# Nanobody variants against a bacterial NUDIX hydrolase

Target, a bacterial NUDIX hydrolase: MKTIDIVGENYCGNWDKTRTACRGIVIDGDRILLSYAAKTNQWMIPGGGLESNESDEECCIREIAEETGIVVETSQCLLEIDEYYGDWKWVNRYFNCKAIGTTEIKQTEREIQVGMEPRWLEISEIKNIFSQYDSYKGIHEMRSGMYLREYTALSELINSNK

Starting nanobody: EVQLVESGGGVVQPGGSLRLSCAASGFTFSKYNMDWYRQAAGIERELIASINTGGTAGYVDSVKGRFTISRDNSENTMYLQMNSLRAEDTGLYYCAASGIHDAPDIKFYWGQGTLVTVSS

The two are predicted to dock like this:
Amino acid sequence: MKTIDIVGENYCGNWDKTRTACRGIVIDGDRILLSYAAKTNQWMIPGGGLESNESDEECCIREIAEETGIVVETSQCLLEIDEYYGDWKWVNRYFNCKAIGTTEIKQTEREIQVGMEPRWLEISEIKNIFSQYDSYKGIHEMRSGMYLREYTALSELINSNK
Amino acid sequence: EVQLVESGGGVVQPGGSLRLSCAASGFTFSKYNMDWYRQAAGIERELIASINTGGTAGYVDSVKGRFTISRDNSENTMYLQMNSLRAEDTGLYYCAASGIHDAPDIKFYWGQGTLVTVSS
């Protein structure tokens, strides 16, 4: 498993708080599953925060199901991206996933407010979306950081010659 | 309880000016990046300007040079000075508290919007 560090501009130089998020690479043929916040036109790889008394795999399966309604099996953690913001270290673990069914989406109030929805996109399109991280520099700091993270993950995990 | 309250919208002629305000409460304003979005009829909200905690501003091309975002952390208020207004600037203007938090997840707080109408 490879680990990559991303250091945000607001990082204090140390951290005393941390969280782990588990994120799933869900590919079906030439398409990949993303989460899309329609009201802000923002894309992300599906996933969310690890809870007490669950494994990373259980977290990944649970979060993808809640956020996208897609039931998955996970295999192995492929990549860890550690993000440093403020006094936090945010650990992002990426899993290879296979879609095996569907279930009911269970959105948080914030997800409803931003119009969160699942979308299947052509793998050839996703790097064009997340490479926009650079165009958000100097415009929107959070979106730039999140897109850089997802671009980094996809660059490490997706072979464009599939 | 987080609240964002926009004000300062109104009807103005092309070439005119308006100043929008966003009063914030219920969170530590100085620790949040703040944004302005606008929504024209039949279109989803679009980001137009942002300002980070240190006061560094960013603008999309359609407003650059005409709009100025600013913040006053002592008053928990963000502003948008809009000059040289055009008909295409008509819409509902929302402030948002977003960006940098203790965790890098998306946390959006929206205001209810203030209407700007640019017409002769």

All structures and binding changes were predicted computationally, and none was checked by measurement.

## CDR2 and the CDR3 loop

Swapped together into the starting nanobody, G to F at position 58 and S to V at position 98 (numbered sequentially along the chain) were predicted to impair binding severely. G58 in CDR2 had grazed target G138 and I139, and S98 in CDR3 had grazed target M142. The mutant could not be placed reliably. A phenyl ring may have crowded the target loop, but the effects of the two mutations were not separated. Neither was kept.

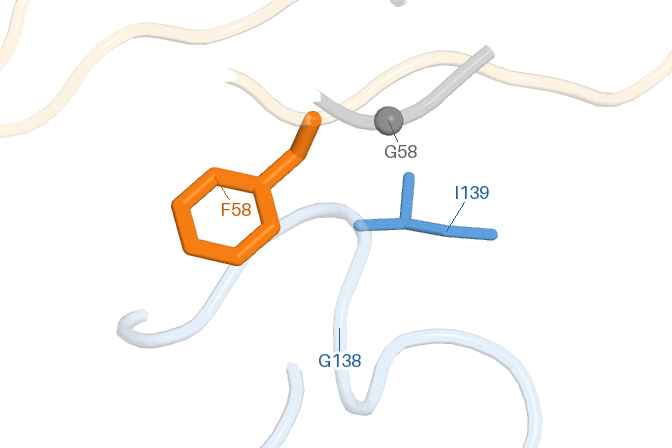
G to F at position 58 near target G138 and I139, with the old side chain gray, the new one orange and target residues blue. Here and below, any dashes link polar atoms that lie close in one sampled model; a bond that most other predictions lack is treated as absent in the text.

H to E at position 101, in CDR3, was modelled as a probably better binder and became the parent sequence. The histidine had no stable contact, and the glutamate only brushed target W88. The benefit may have been indirect: binder I100 gained packing against target W90 and the backbone of binder P104 hydrogen-bonded to target R19, although binder A103 lost its packing on W90.

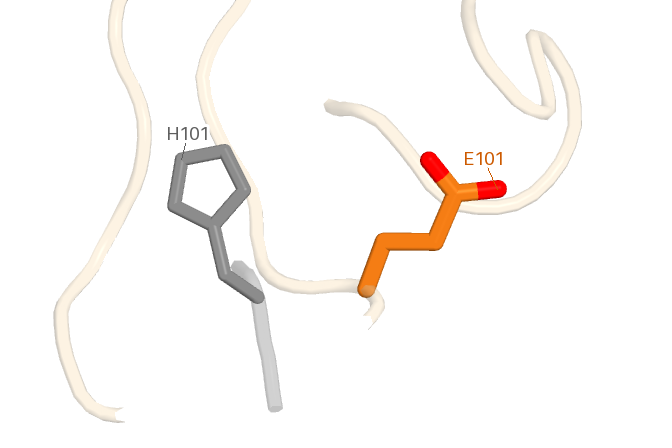
H to E at position 101, with the old binder overlaid on the new pose.

With A to I at position 103, the binder was computed to be looser than the parent sequence. The alanine had no persistent contact, and the isoleucine barely reached target R19. Binder I100 lost its packing against target W88, suggesting that the bulky, branched side chain disturbed CDR3.

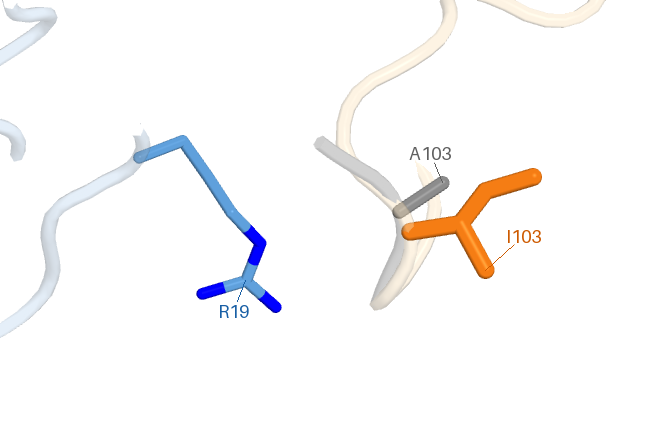
A to I at position 103, with target R19.

With A to G at position 103 instead, the target was expected to find the binder a tighter partner, and this mutant became the parent sequence. The glycine lightly touched target W90, and the pose shifted. Target R19 lost both its hydrogen bond to binder P104 and its salt bridge to binder D105, so the contacts did not explain the gain.

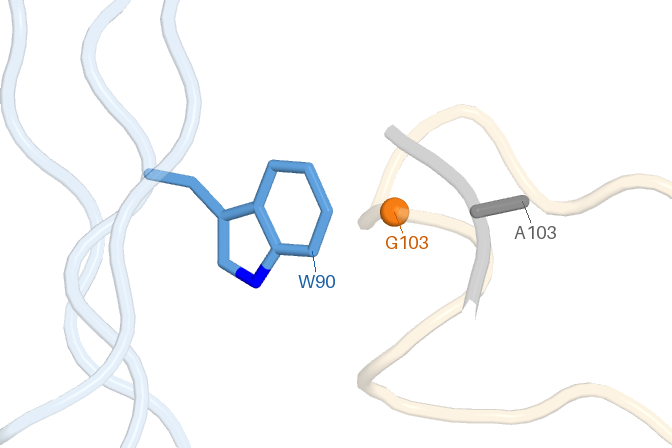
A to G at position 103 near target W90, with the old binder overlaid on the new pose.

## Binder position 50 and target H140

Introduced into the parent sequence, S to G at position 50 was predicted to impair binding greatly. This CDR2 serine had rested against target H140, and without it no reliable pose emerged. Its small side chain probably supplied a close fit that glycine could not.

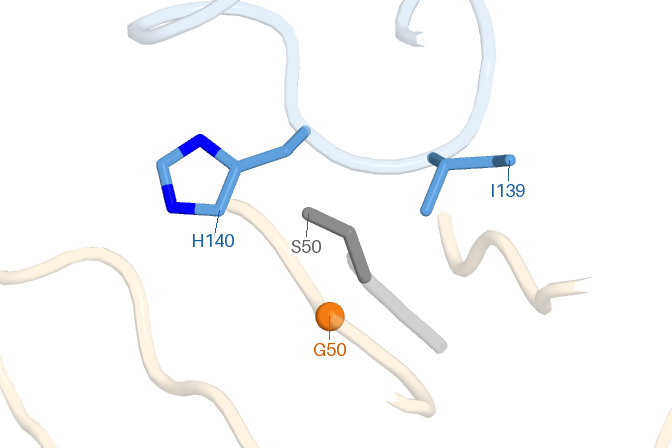
S to G at position 50, with target I139 and H140.

S to R at position 50 was modelled as a probably worse binder. The arginine lay against target I139 and H140 and hydrogen-bonded to H140. In the shifted pose, binder L47 met target I139 and binder W110 met target K39. However, binder D35 lost its hydrogen bond to H140 and binder I100 left target W88, losses that apparently outweighed the gains.

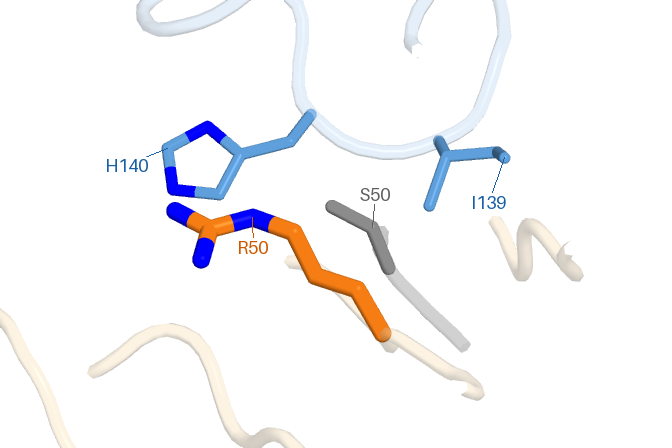
S to R at position 50, with target I139 and H140.

## CDR3 and the target's arginines

With K to D at position 107, computed binding was on par with the parent sequence, which was retained. The lysine had skimmed target R110, whereas the aspartate formed a salt bridge with target R143. Binder P104 and I106 also gained packing on target Y85 and Q42, respectively. An acid suited these basic neighbours, but the cost of desolvating it may have cancelled the benefit.

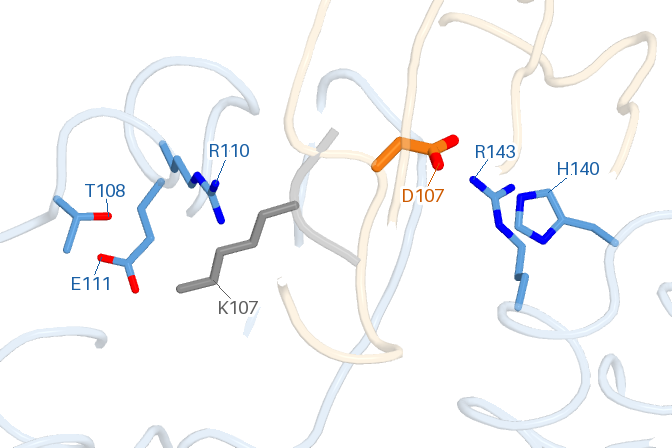
K to D at position 107, with target T108, R110, E111, H140 and R143.

G to P at position 103 was expected to leave the target with an essentially unchanged partner, and glycine was kept. The proline lost the light contact with target W90, while the pose shifted and binder P104 settled against target R19 and W88. Because rigid proline matched glycine, flexibility alone was unlikely to explain the preference here.

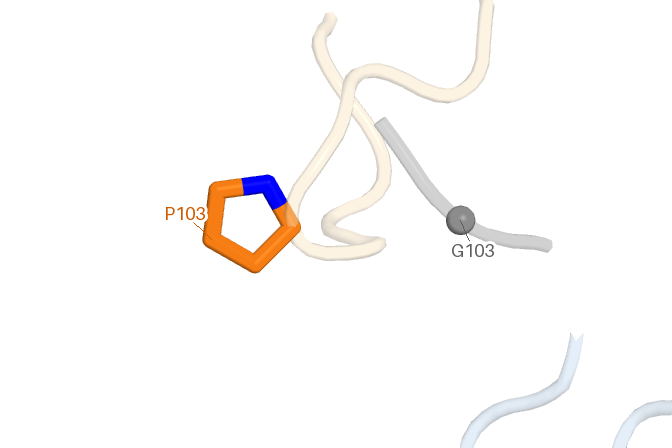
G to P at position 103, with the old binder overlaid on the new pose.

Swapped into the parent sequence, D to I at position 105 did not appreciably alter predicted binding and was not adopted. Salt bridges to target R23 and R149 disappeared, and the isoleucine found no lasting partner. The shifted pose may have compensated, since binder S50 hydrogen-bonded to the backbone of target I139 and the backbones of binder Y59 and target G138 bonded to each other.

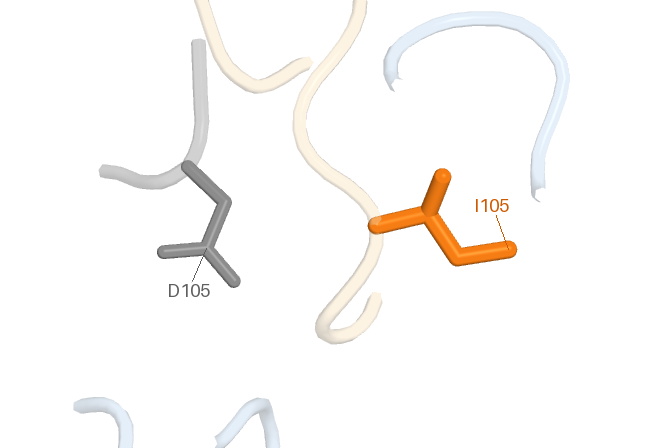
D to I at position 105, with the old binder overlaid on the new pose.

## The surfaces around target I139 and Q42

G to I at position 58 was modelled as a probably much worse binder. The glycine had just touched target G138 and I139, and the mutant had no dependable pose. This single mutation suggested that the close approach to the target loop left little room for a branched side chain.

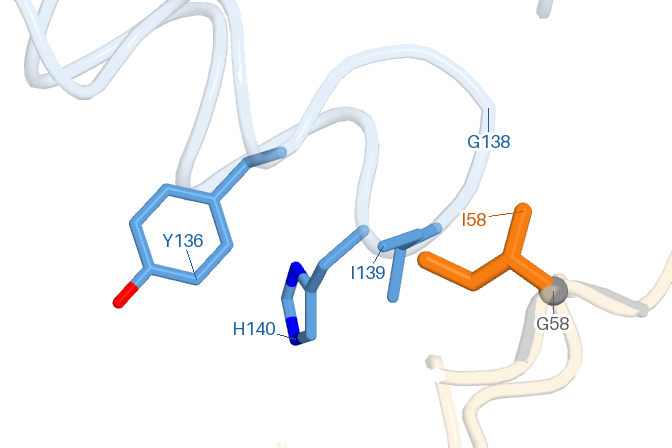
G to I at position 58, overlaid on the earlier pose, with target Y136, G138, I139 and H140.

With I to Y at position 106, in CDR3, the binder was computed to be looser than the parent sequence. The isoleucine had no stable contact in that model, and the tyrosine only brushed target Q42. Binder R45 and W110 gained packing against target K39, so the contacts offered no clear reason for the decline.

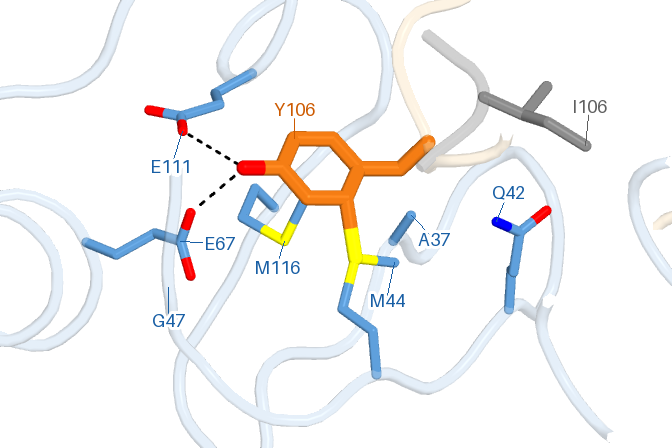
I to Y at position 106, with target residues including Q42, M44 and M116.

Given G to L at position 58, the target was expected to find the binder a far looser partner. The glancing contacts with target G138 and I139 gave way to an uncertain pose. Leucine branches farther from the backbone than isoleucine yet fared similarly, pointing to bulk itself as the likely problem.

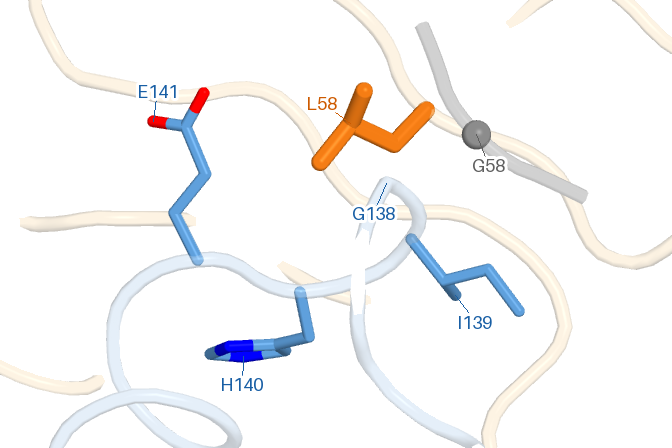
G to L at position 58, with target G138, I139, H140 and E141.

Placed in the parent sequence, D to Y at position 35 was predicted to impair binding severely. This CDR1 aspartate had hydrogen-bonded to target H140, and the mutant could not be positioned with confidence. Loss of the short polar partner, crowding by the ring, or both could have been responsible.

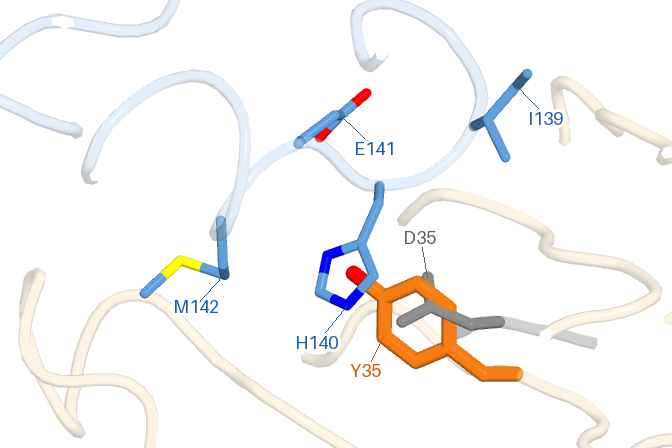
D to Y at position 35, with target I139, H140, E141 and M142.

T to L at position 53 with Y to H at position 59, both in CDR2, was modelled as a probably neutral change and was not carried forward. Position 53 went from no steady contact to grazing target N10. Position 59 kept a faint contact with target I139 but lost that with G138. Both positions appeared peripheral.

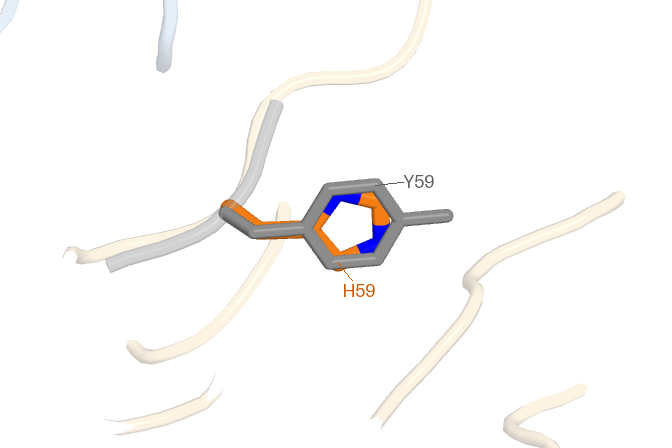
Y to H at position 59, with no target residue close enough to be drawn.

With S to L at position 50, the binder was computed to be far looser than the parent sequence. The serine had sat against target H140, whereas the leucine yielded no trustworthy pose. A larger, purely nonpolar side chain seemed poorly suited to the polar imidazole and nearby backbone.

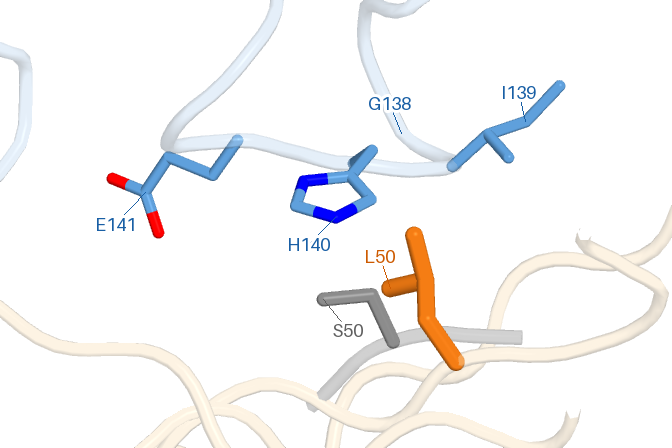
S to L at position 50, with target G138, I139, H140 and E141.

S to I at position 50 was expected to give the target a much looser partner. No reliable arrangement replaced the serine's contact with target H140. Like leucine, isoleucine added bulk without a hydrogen-bonding group, which may explain their shared outcome.

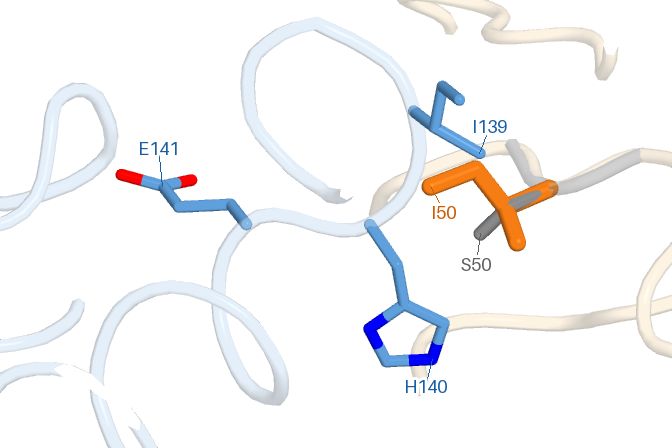
S to I at position 50, overlaid on the earlier pose, with target I139, H140 and E141.

Swapped into the parent sequence, S to Y at position 50 impaired predicted binding. The tyrosine kept contact with target H140 and added I139, and binder R45 met target K39, so the contacts did not account for the loss. Tyrosine and arginine were less damaging than glycine, leucine or isoleucine, suggesting that this site favored a polar group, ideally a small one.

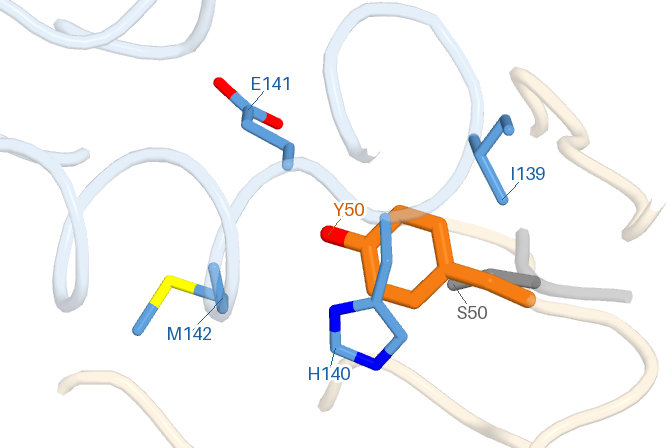
S to Y at position 50, with target I139, H140, E141 and M142.

## The flanks of CDR3

S to L at position 98 with K to A at position 107 was modelled as a probably much better binder and became the parent sequence. The serine had lacked a steady contact, whereas the leucine packed against target M142, a hydrophobic helix residue. Position 107 traded a faint contact with target R110 for one with target V114. Binder S50 gained a hydrogen bond to the backbone of target I139, and binder R45 lay against target K39 despite their like charges. Covering the methionine and removing a positive charge near R110 could both have helped, but neither mutation was tested alone.

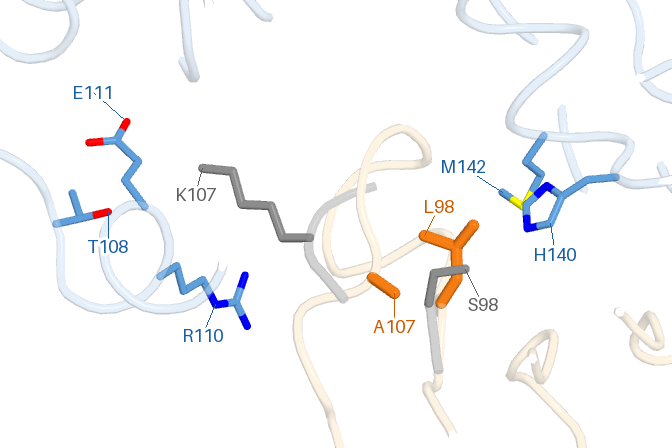
S to L at position 98 and K to A at position 107, with target T108, R110, E111, H140 and M142.

## The whole interface

This last mutant was the best overall, with a confidently modelled interface and far better predicted binding than the start. It carried S to L at position 98, H to E at position 101, A to G at position 103 and K to A at position 107.

Final nanobody: EVQLVESGGGVVQPGGSLRLSCAASGFTFSKYNMDWYRQAAGIERELIASINTGGTAGYVDSVKGRFTISRDNSENTMYLQMNSLRAEDTGLYYCAALGIEDGPDIAFYWGQGTLVTVSS

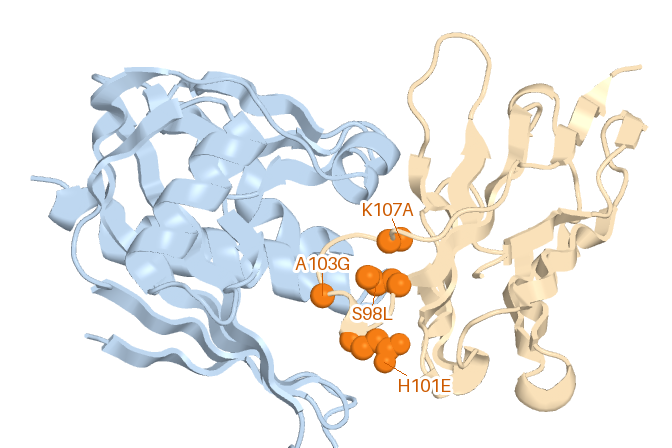
The final complex, with the target pale blue, the binder pale orange and side chains that differ from the start as orange spheres.

The predictions favored small residues facing the target loop from G138 to H140: aspartate at binder position 35 to hydrogen-bond with H140, serine at 50 to reach the I139 backbone, and glycine at 58. The framework also contributed, with binder Y37 hydrogen-bonding to target R143, binder L47 covering target Y136, H140 and R143, and binder W110 lying on target K39 and T40.

In CDR3, the favored design used hydrophobic side chains: binder L98 and I100 on target M142, binder I100 and P104 on the target's aromatic patch of Y85, W88 and W90, and binder I106 and F108 on target V114. Binder D102 paired with target R110, and binder D105 with target R23 and R149, although D105 was replaceable. Glutamate was preferred to histidine at 101, and glycine or proline suited 103.

The predictions disfavored bulky residues at binder position 58, every tested replacement of S50, tyrosine at 35 or 106, and isoleucine at 103. Added contacts, even a salt bridge, did not by themselves ensure better predicted binding.